# Mutations in a nanobody designed against toxin YoeB

The target was the bacterial toxin YoeB: MKIAFTELSWHDYLWFQQNDKKLLKRINLLIKAIARDPFDGIGKPEPLKANLSGYWSRRINSEHRLVYTIADRDLLIISCRFHYQR

The starting nanobody, numbered sequentially along its chain, was: EVQLVESGGGLVQPGGSLRLSCAASGFSILYRGMSWVRQAPGKGLEWIGTIDVAERTAYNPSLKSLVTISRDNSKNTLYLQMNSLRAEDTATYYCAAAKNFGITTDTDGLEYWGQGTTVTVSS

Here is the predicted structure of the unmutated complex.
């Protein structure tokens, strides 16, 4: 399985690397869990709806969500900073 | 100061092609779904299409075969390629930024708007 970041999610990931290494470790744990089982596990995985349909979300903390999708058996990380808001 | 500035409009012959640009300043398009919307003279707004932060696209079904939306985040710029233009494609073309990173298929989810660029399709 390939793991890829969008330009947005890579920018977000680097922000955590510089500003909150504890949350970066949480993100890494979530990514590992997604790679093992994309639709079940830690972080309360849920499918997103409306304009975000086709994406999934796992909770990083109260403020941040890890948004991702599986495409052609590969994992694409869409965003990992801030709540996606509807 | 937030701005979206469209360019590349003008007069084009029927059957021709045109590429519009939309330069953003005061914010980064990296975080947002981006849309094109048009308004023909005397008509209401017509959504053309949207591209999200993962480059997923959605298009108005009536325009799907004629248009292609792309983005260049490093230039903070949105593009609209239009092909096989007809007189009915004469309109003012607006770019707009969504409130979030998803695909918005109507105008209610659009927060920032450009002033528009005019395209006239005439022989």
């Amino acid at each position: 399985m390939k793991i890829a970041f969008t330009e947005l999610s890579w920018h977000d990931y680097l922000w955590f690397q510089q500003n909150d290494k504890k949350l970066l470790k949480r993100i890494n744990l979530l990514i590992k869990a997604i790679a093992r089982d994309p639709f079940d596990g830690i972080g309360k995985p849920e499918p997103l709806k409306a304009n975000l349909s086709g994406y999934w979300s796992r909770r990083i903390n109260s403020e941040h969500r890890l948004v991702y999708t599986i495409a052609d058996r590969d994992l694409l990380i869409i965003s990992c900073r801030f709540h996606y808001q509807r | 100061e937030v701005q979206l500035v469209e360019s590349g409009g003008g007069l084009v012959q029927p059957g021709g092609s045109l590429r519009l640009s939309c330069a953003a300043s005061g914010f980064s398009i990296l975080y947002r779904g981006m849309s094109w919307v048009r308004q023909a003279p005397g008509k209401g707004l017509e959504w053309i299409g949207t591209i999200d932060v993962a480059e997923r696209t959605a298009y108005n079904p009536s325009l799907k075969s004629l248009v292609t939306i792309s983005r260049d985040n490093s230039k903070n710029t949105l593009y609209l390629q239009m092909n096989s233009l007809r007189a009915e494609d004469t309109a003012t073309y607006y770019c707009a930024a969504a409130k979030n990173f998803g695909i918005t298929t109507d105008t209610d989810g659009l927060e920032y708007w450009g002033q528009g660029t005019t395209v006239t399709v005439s022989s």

Nothing was tested at the bench; all structures and effects on binding were computed predictions.

## Trial 1: R56S

If R56S was made, predicted binding was far poorer than for the starting design, the first reference. In CDR2, Arg56 had hydrogen-bonded to the target's Ser53 backbone and to Tyr55, against which it also lay. Serine was probably too short to reach either, and the variant could not be placed reliably.

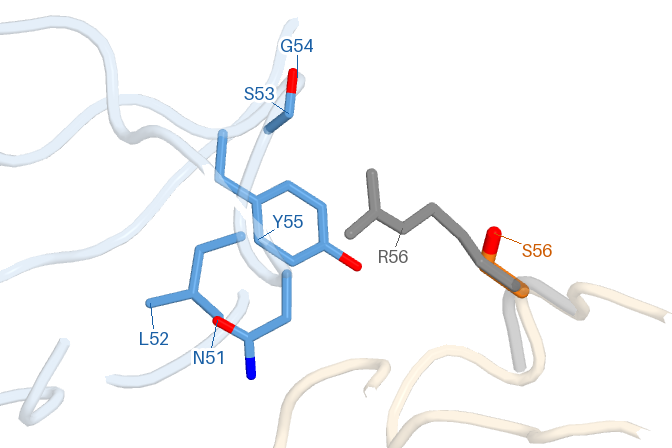
R56S laid onto the earlier design's pose, with the old side chain gray, the new one orange and target residues Asn51 to Tyr55 blue. The close-ups each come from a single predicted structure, whose polar contacts are dashed; some don't hold up in repeat predictions, and the text doesn't count them.

## Trial 2: L30R and T104N

Were the binder to take on L30R and T104N, the expected result would be a loss of binding. Leu30 in CDR1 had rested against the target's helical Glu7, Leu8 and His11, while Thr104 in CDR3 had grazed target Asn51. No dependable complex emerged, and neither mutation could be blamed alone.

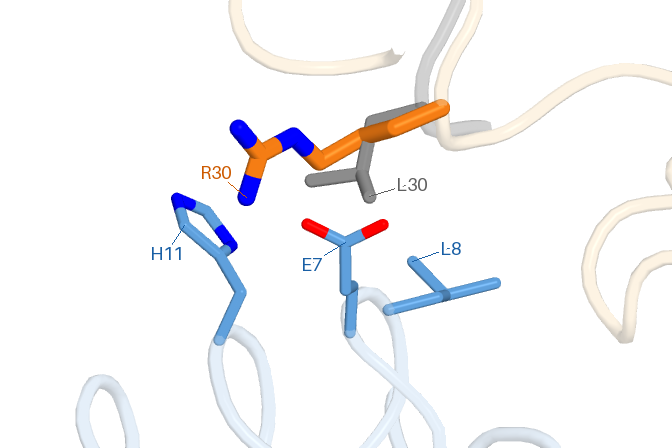
L30R overlaid on the reference pose, with target Glu7, Leu8 and His11.

## Trial 3: D52V

Swapping in D52V left the nanobody a far weaker predicted binder. Asp52 in CDR2 had formed a hydrogen bond with target Tyr55. The nonpolar side chain of valine cannot do so, which may explain why no clear binding mode was found.

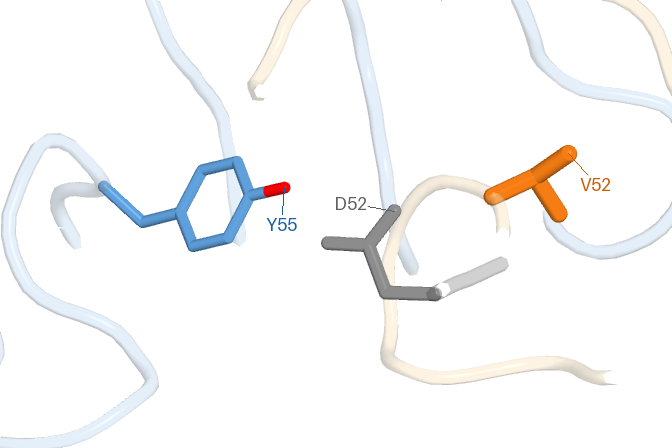
D52V beside target Tyr55.

## Trial 4: L30I

With L30I, binding was predicted to be better, and the variant became the reference. Leu30 had touched target Glu7, Leu8 and His11, whereas Ile30 kept only Glu7. However, the binder's Glu55 no longer sat close to Glu7. Relief of repulsion between these carboxylates may have outweighed the lost packing.

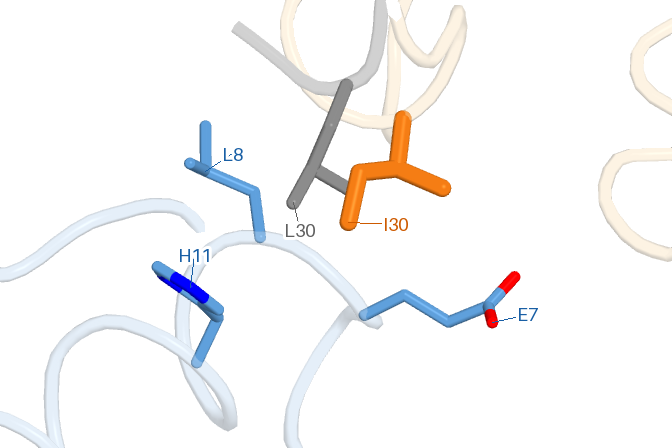
L30I with target Glu7, Leu8 and His11.

## Trial 5: F101L and G102L

Taking on F101L and G102L brought a large loss of computed binding. Phe101 in CDR3 had nestled among target Leu8, Leu52, Tyr55, Val67, Ile78, Ser79 and Tyr84, a mostly hydrophobic surface, and Gly102 had skimmed target Asn51 and Leu52. The variant's placement was uncertain. Leucine could have underfilled the first site, crowded the second, or both.

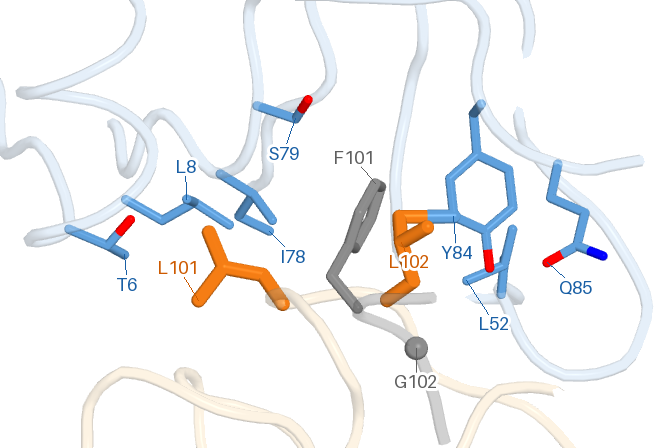
F101L and G102L among target residues including Leu8, Leu52, Ile78 and Tyr84.

## Trial 6: N100S and T104N

Introducing N100S and T104N made the nanobody a stronger predicted binder, and both joined Ile30 in the reference. In CDR3, Ser100 preserved the hydrogen bond that Asn100 had made to target Asn51. Asn104 brushed the same residue, whereas Thr104 had lacked a steady contact in the preceding reference. These small differences did not clearly explain the gain, which belonged to the pair.

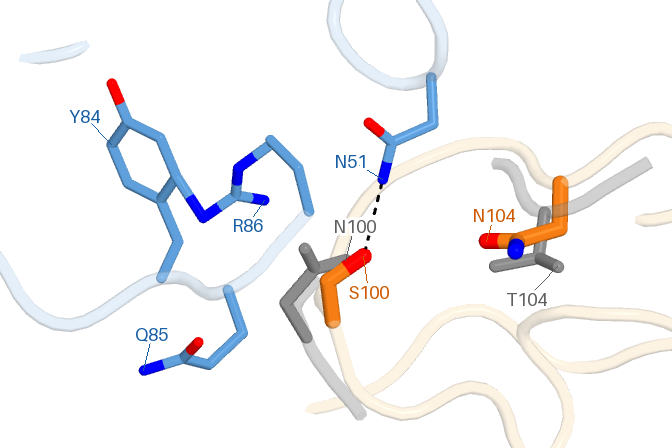
N100S and T104N with target Asn51, Tyr84, Gln85 and Arg86.

## Trial 7: Y31S

If Y31S was made, binding was expected to be much poorer. Tyr31 in CDR1 had leaned on target Leu8, and the serine variant found no convincing position. A side chain so small probably left that hydrophobic part of the helix uncovered.

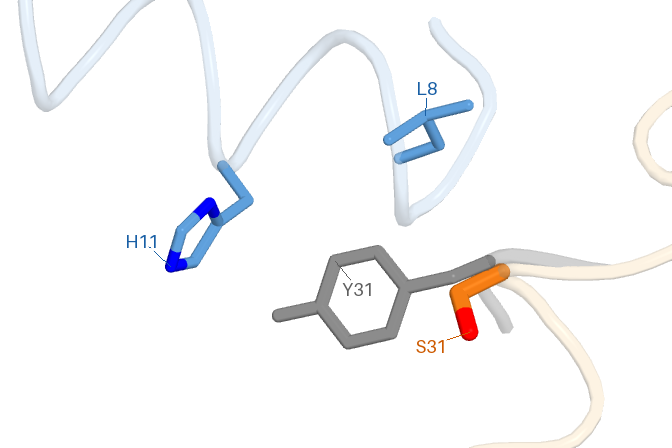
Y31S superimposed on the reference pose, near target Leu8 and His11.

## Trial 8: G102Y

Were the binder to carry G102Y, the modelled result would be a severe loss of binding. Gly102 had lain lightly against target Asn51 and Leu52. No trustworthy complex was obtained with tyrosine, suggesting that the ring lacked room or that CDR3 needed the backbone freedom of glycine.

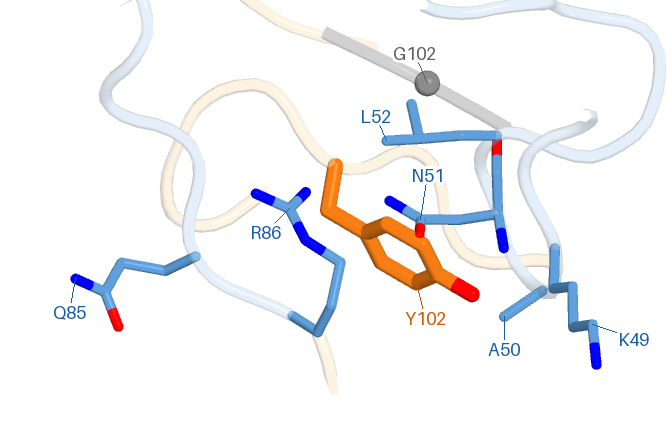
G102Y laid onto the reference pose, with target Lys49 to Leu52, Gln85 and Arg86.

## Trial 9: I30L

Swapping in I30L gave a weaker predicted binder, so Ile30 stayed. Leucine regained target Leu8 and His11 alongside Glu7, but the binder's Glu55 again lay near Glu7. This mirrored trial 4 and supported the inference that separating the like charges mattered more than wider packing.

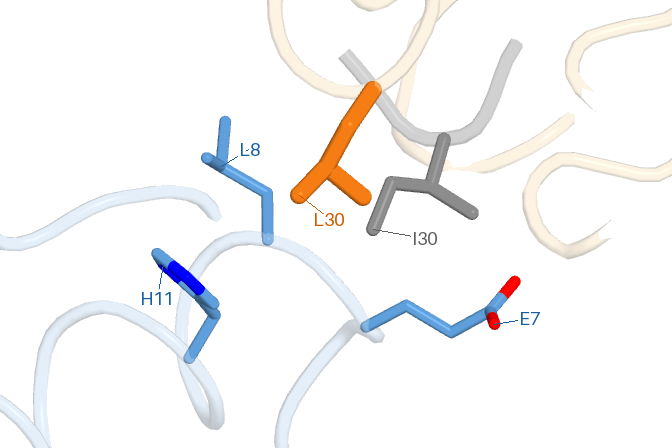
I30L beside target Glu7, Leu8 and His11.

## Trial 10: F101R

With F101R, computed binding was far poorer. The phenyl ring had occupied the patch around target Leu52, Val67 and Ile78, and the arginine variant had no well-defined bound position. Burying a charge among such nonpolar side chains would probably have been costly.

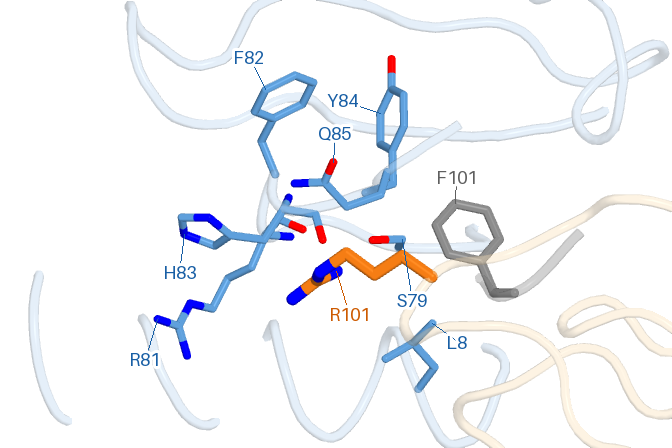
F101R overlaid on the reference pose, with target Leu8, Ser79 and Arg81 to Gln85.

## Trial 11: D52G and R56M

Adopting D52G and R56M resulted in a large predicted loss of binding. Both original CDR2 residues had hydrogen-bonded to target Tyr55, and Arg56 also to the target's Ser53 backbone. The variant could not be positioned with confidence. Methionine offered length, but neither replacement had the original polar groups; their separate effects were unresolved.

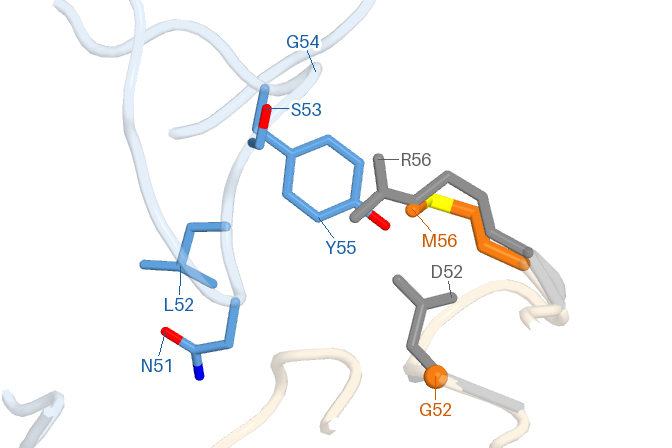
D52G and R56M set on the reference pose, with target Asn51 to Tyr55.

## Trial 12: R56V

Substituting R56V left a much weaker binder in the prediction, with no reliable geometry. Short, branched valine could not reproduce arginine's hydrogen bonds to target Ser53 and Tyr55. Together with R56S, this suggested that a short side chain was inadequate here, whether polar or hydrophobic.

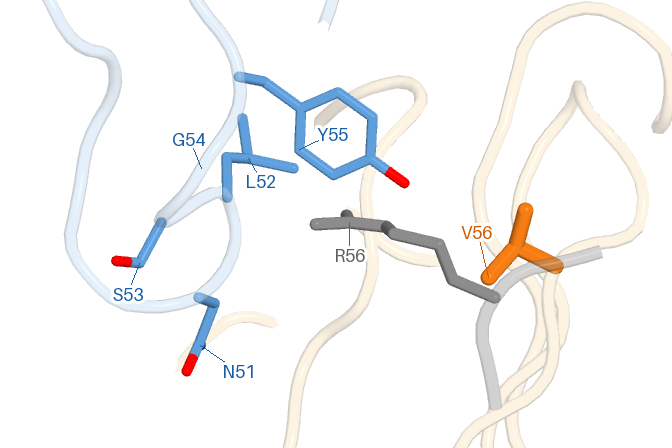
R56V next to target Asn51 to Tyr55.

## Trial 13: A54Y

If A54Y was made, modelled binding was far poorer. Ala54 in CDR2 had made only glancing contact with target Thr6, Tyr55, Leu76 and Ile78. The variant lacked a credible binding mode, so those light contacts may have marked a tight space that could not admit a ring.

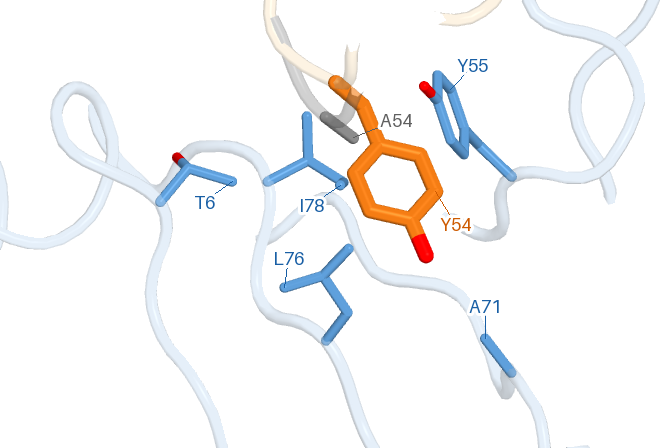
A54Y with target Thr6, Tyr55, Ala71, Leu76 and Ile78.

## Trial 14: G102A and N104R

Were the binder to take on G102A and N104R, a large loss of binding would be expected. Both original residues had just reached target Asn51, and Gly102 also Leu52; the new contacts could not be established. Even a methyl group at position 102 may have been too much, although the arginine could also have been responsible.

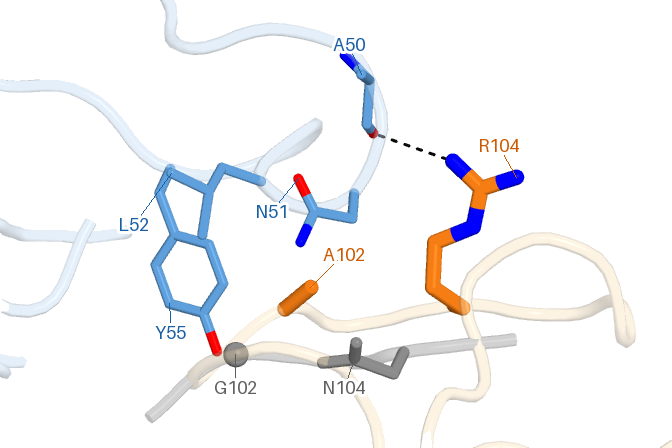
G102A and N104R near target Ala50, Asn51, Leu52 and Tyr55.

## Trial 15: D52E and S100T

Swapping in D52E and S100T left a far weaker predicted binder. Asp52 had hydrogen-bonded to target Tyr55, and Ser100 to target Asn51. Both mutations kept the functional group, yet no dependable complex resulted. The extra length of glutamate or the branching of threonine may have upset a closely fitted hydrogen bond.

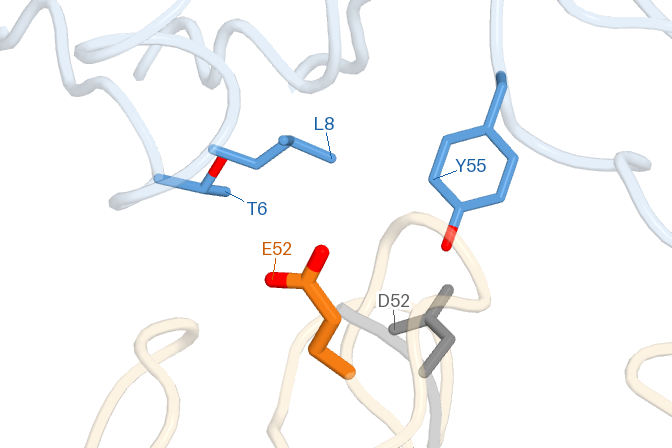
D52E with target Thr6, Leu8 and Tyr55.

## Trial 16: I103L

With I103L, binding was predicted to be better, and the mutation was carried into the reference. Like isoleucine, Leu103 in CDR3 formed a backbone-to-backbone hydrogen bond with target Asn51. Its neighbour Asn104 now also hydrogen-bonded to Asn51. Moving the side-chain branch away from the backbone may have let the loop settle more favorably.

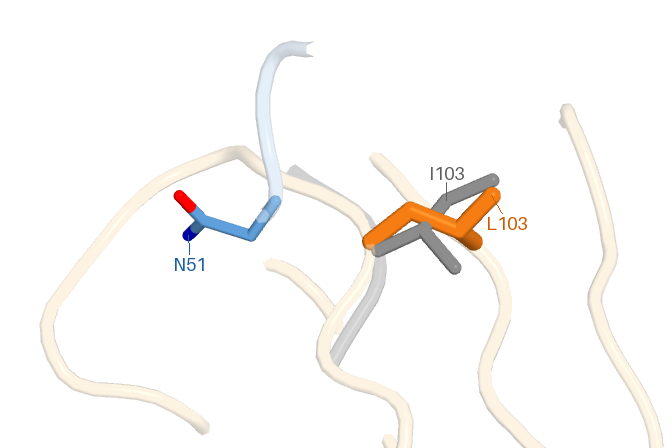
I103L beside target Asn51.

## Trial 17: Y31R

Taking on Y31R produced essentially no change in predicted binding, and the reference kept tyrosine. Arg31 reproduced both the packing with target Leu8 and the hydrogen bond to His11 that Tyr31 made in this reference. It added a salt bridge to target Asp12, and the binder's Ile30 gained contact with His11, but Arg31 also approached the positive charge of target Arg81. The gains and the repulsion may have cancelled.

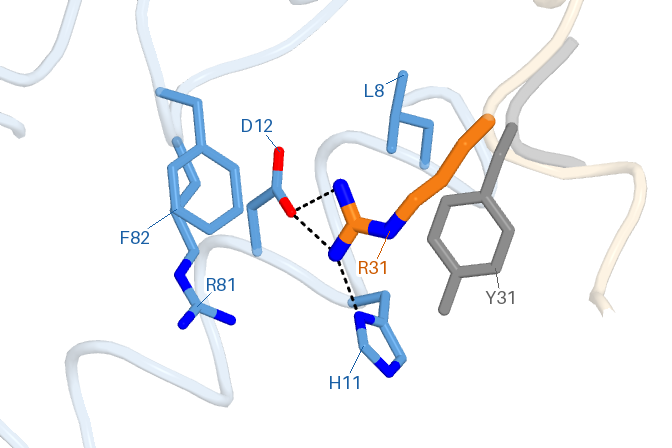
Y31R with target Leu8, His11, Asp12, Arg81 and Phe82.

## Trial 18: A54L

Introducing A54L made the nanobody a much weaker computed binder, with an uncertain placement. Alanine had fitted lightly against target Thr6, Tyr55, Leu76 and Ile78. Leucine suited that partly hydrophobic setting chemically, yet fared as poorly as tyrosine, pointing to size as the likely limit.

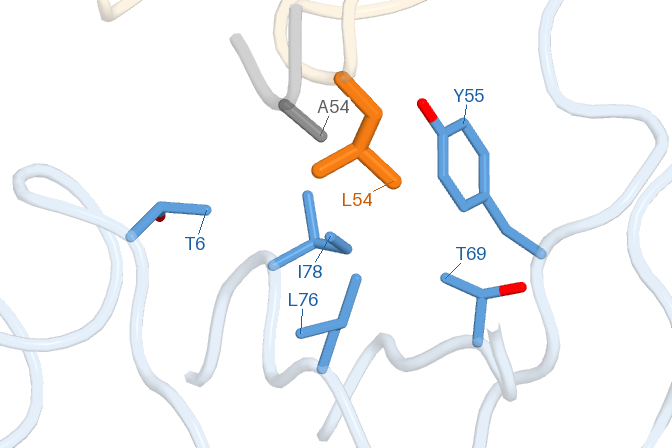
A54L among target Thr6, Tyr55, Thr69, Leu76 and Ile78.

## Trial 19: G102P

If G102P was made, binding was expected to be far poorer. Glycine had passed close to target Asn51 and Leu52, and no clear bound arrangement survived its replacement. Proline adds bulk and restricts the backbone, either of which could have disturbed the loop carrying Phe101.

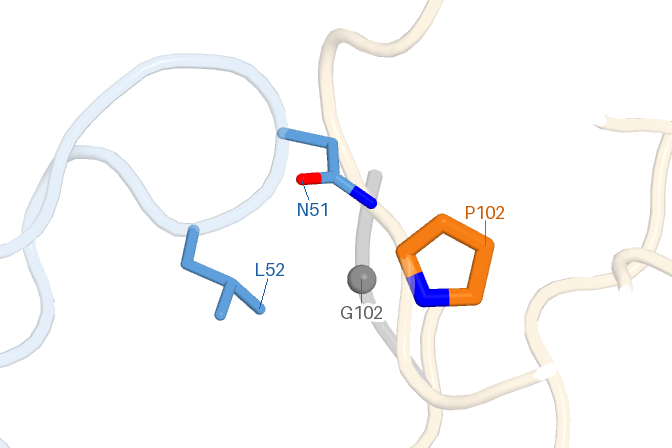
G102P laid onto the reference pose, beside target Asn51 and Leu52.

## The resulting design

The best design of the series was that of trial 16, carrying L30I, N100S, I103L and T104N: EVQLVESGGGLVQPGGSLRLSCAASGFSIIYRGMSWVRQAPGKGLEWIGTIDVAERTAYNPSLKSLVTISRDNSKNTLYLQMNSLRAEDTATYYCAAAKSFGLNTDTDGLEYWGQGTTVTVSS

It ranked far above the start in predicted binding, and its modelled interface was of moderate confidence.

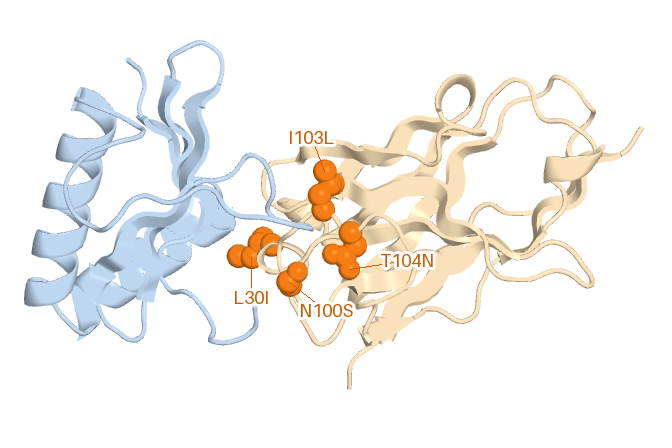
The whole final complex, with the target pale blue, the binder pale orange and the side chains that differ from the start as orange spheres.

## What YoeB asked of a binder

In CDR3, the predictions favored phenylalanine at position 101, set against target Leu8, Leu52, Tyr55, Val67, Ile78 and Ser79, with glycine next to it at 102. Around them, Ser100, Asn104 and the backbone of Leu103 hydrogen-bonded to target Asn51. Leucine was preferred to isoleucine at 103, while Ser100 and Asn104 were supported only as a pair.

In CDR2, they favored Asp52 and the long, hydrogen-bond-donating Arg56, which together held target Tyr55, with the arginine also reaching the target's Ser53 backbone. Position 54 did best with a small alanine.

Along the target helix, they favored isoleucine at binder position 30, possibly because Glu55 then stayed clear of target Glu7. Position 31 accepted tyrosine or arginine, each able to cover target Leu8 and hydrogen-bond to His11. The binder's Val53 and framework Asn73 also met the helix, at Leu8 and Glu7 respectively, but were never varied.

The predictions disfavored bulk at binder position 54, short side chains at 31 or 56, arginine at 101, and every variant that replaced Asp52 or Gly102, although several of those carried a second mutation. Added contacts brought no predicted benefit when they came with like charges facing each other across the interface.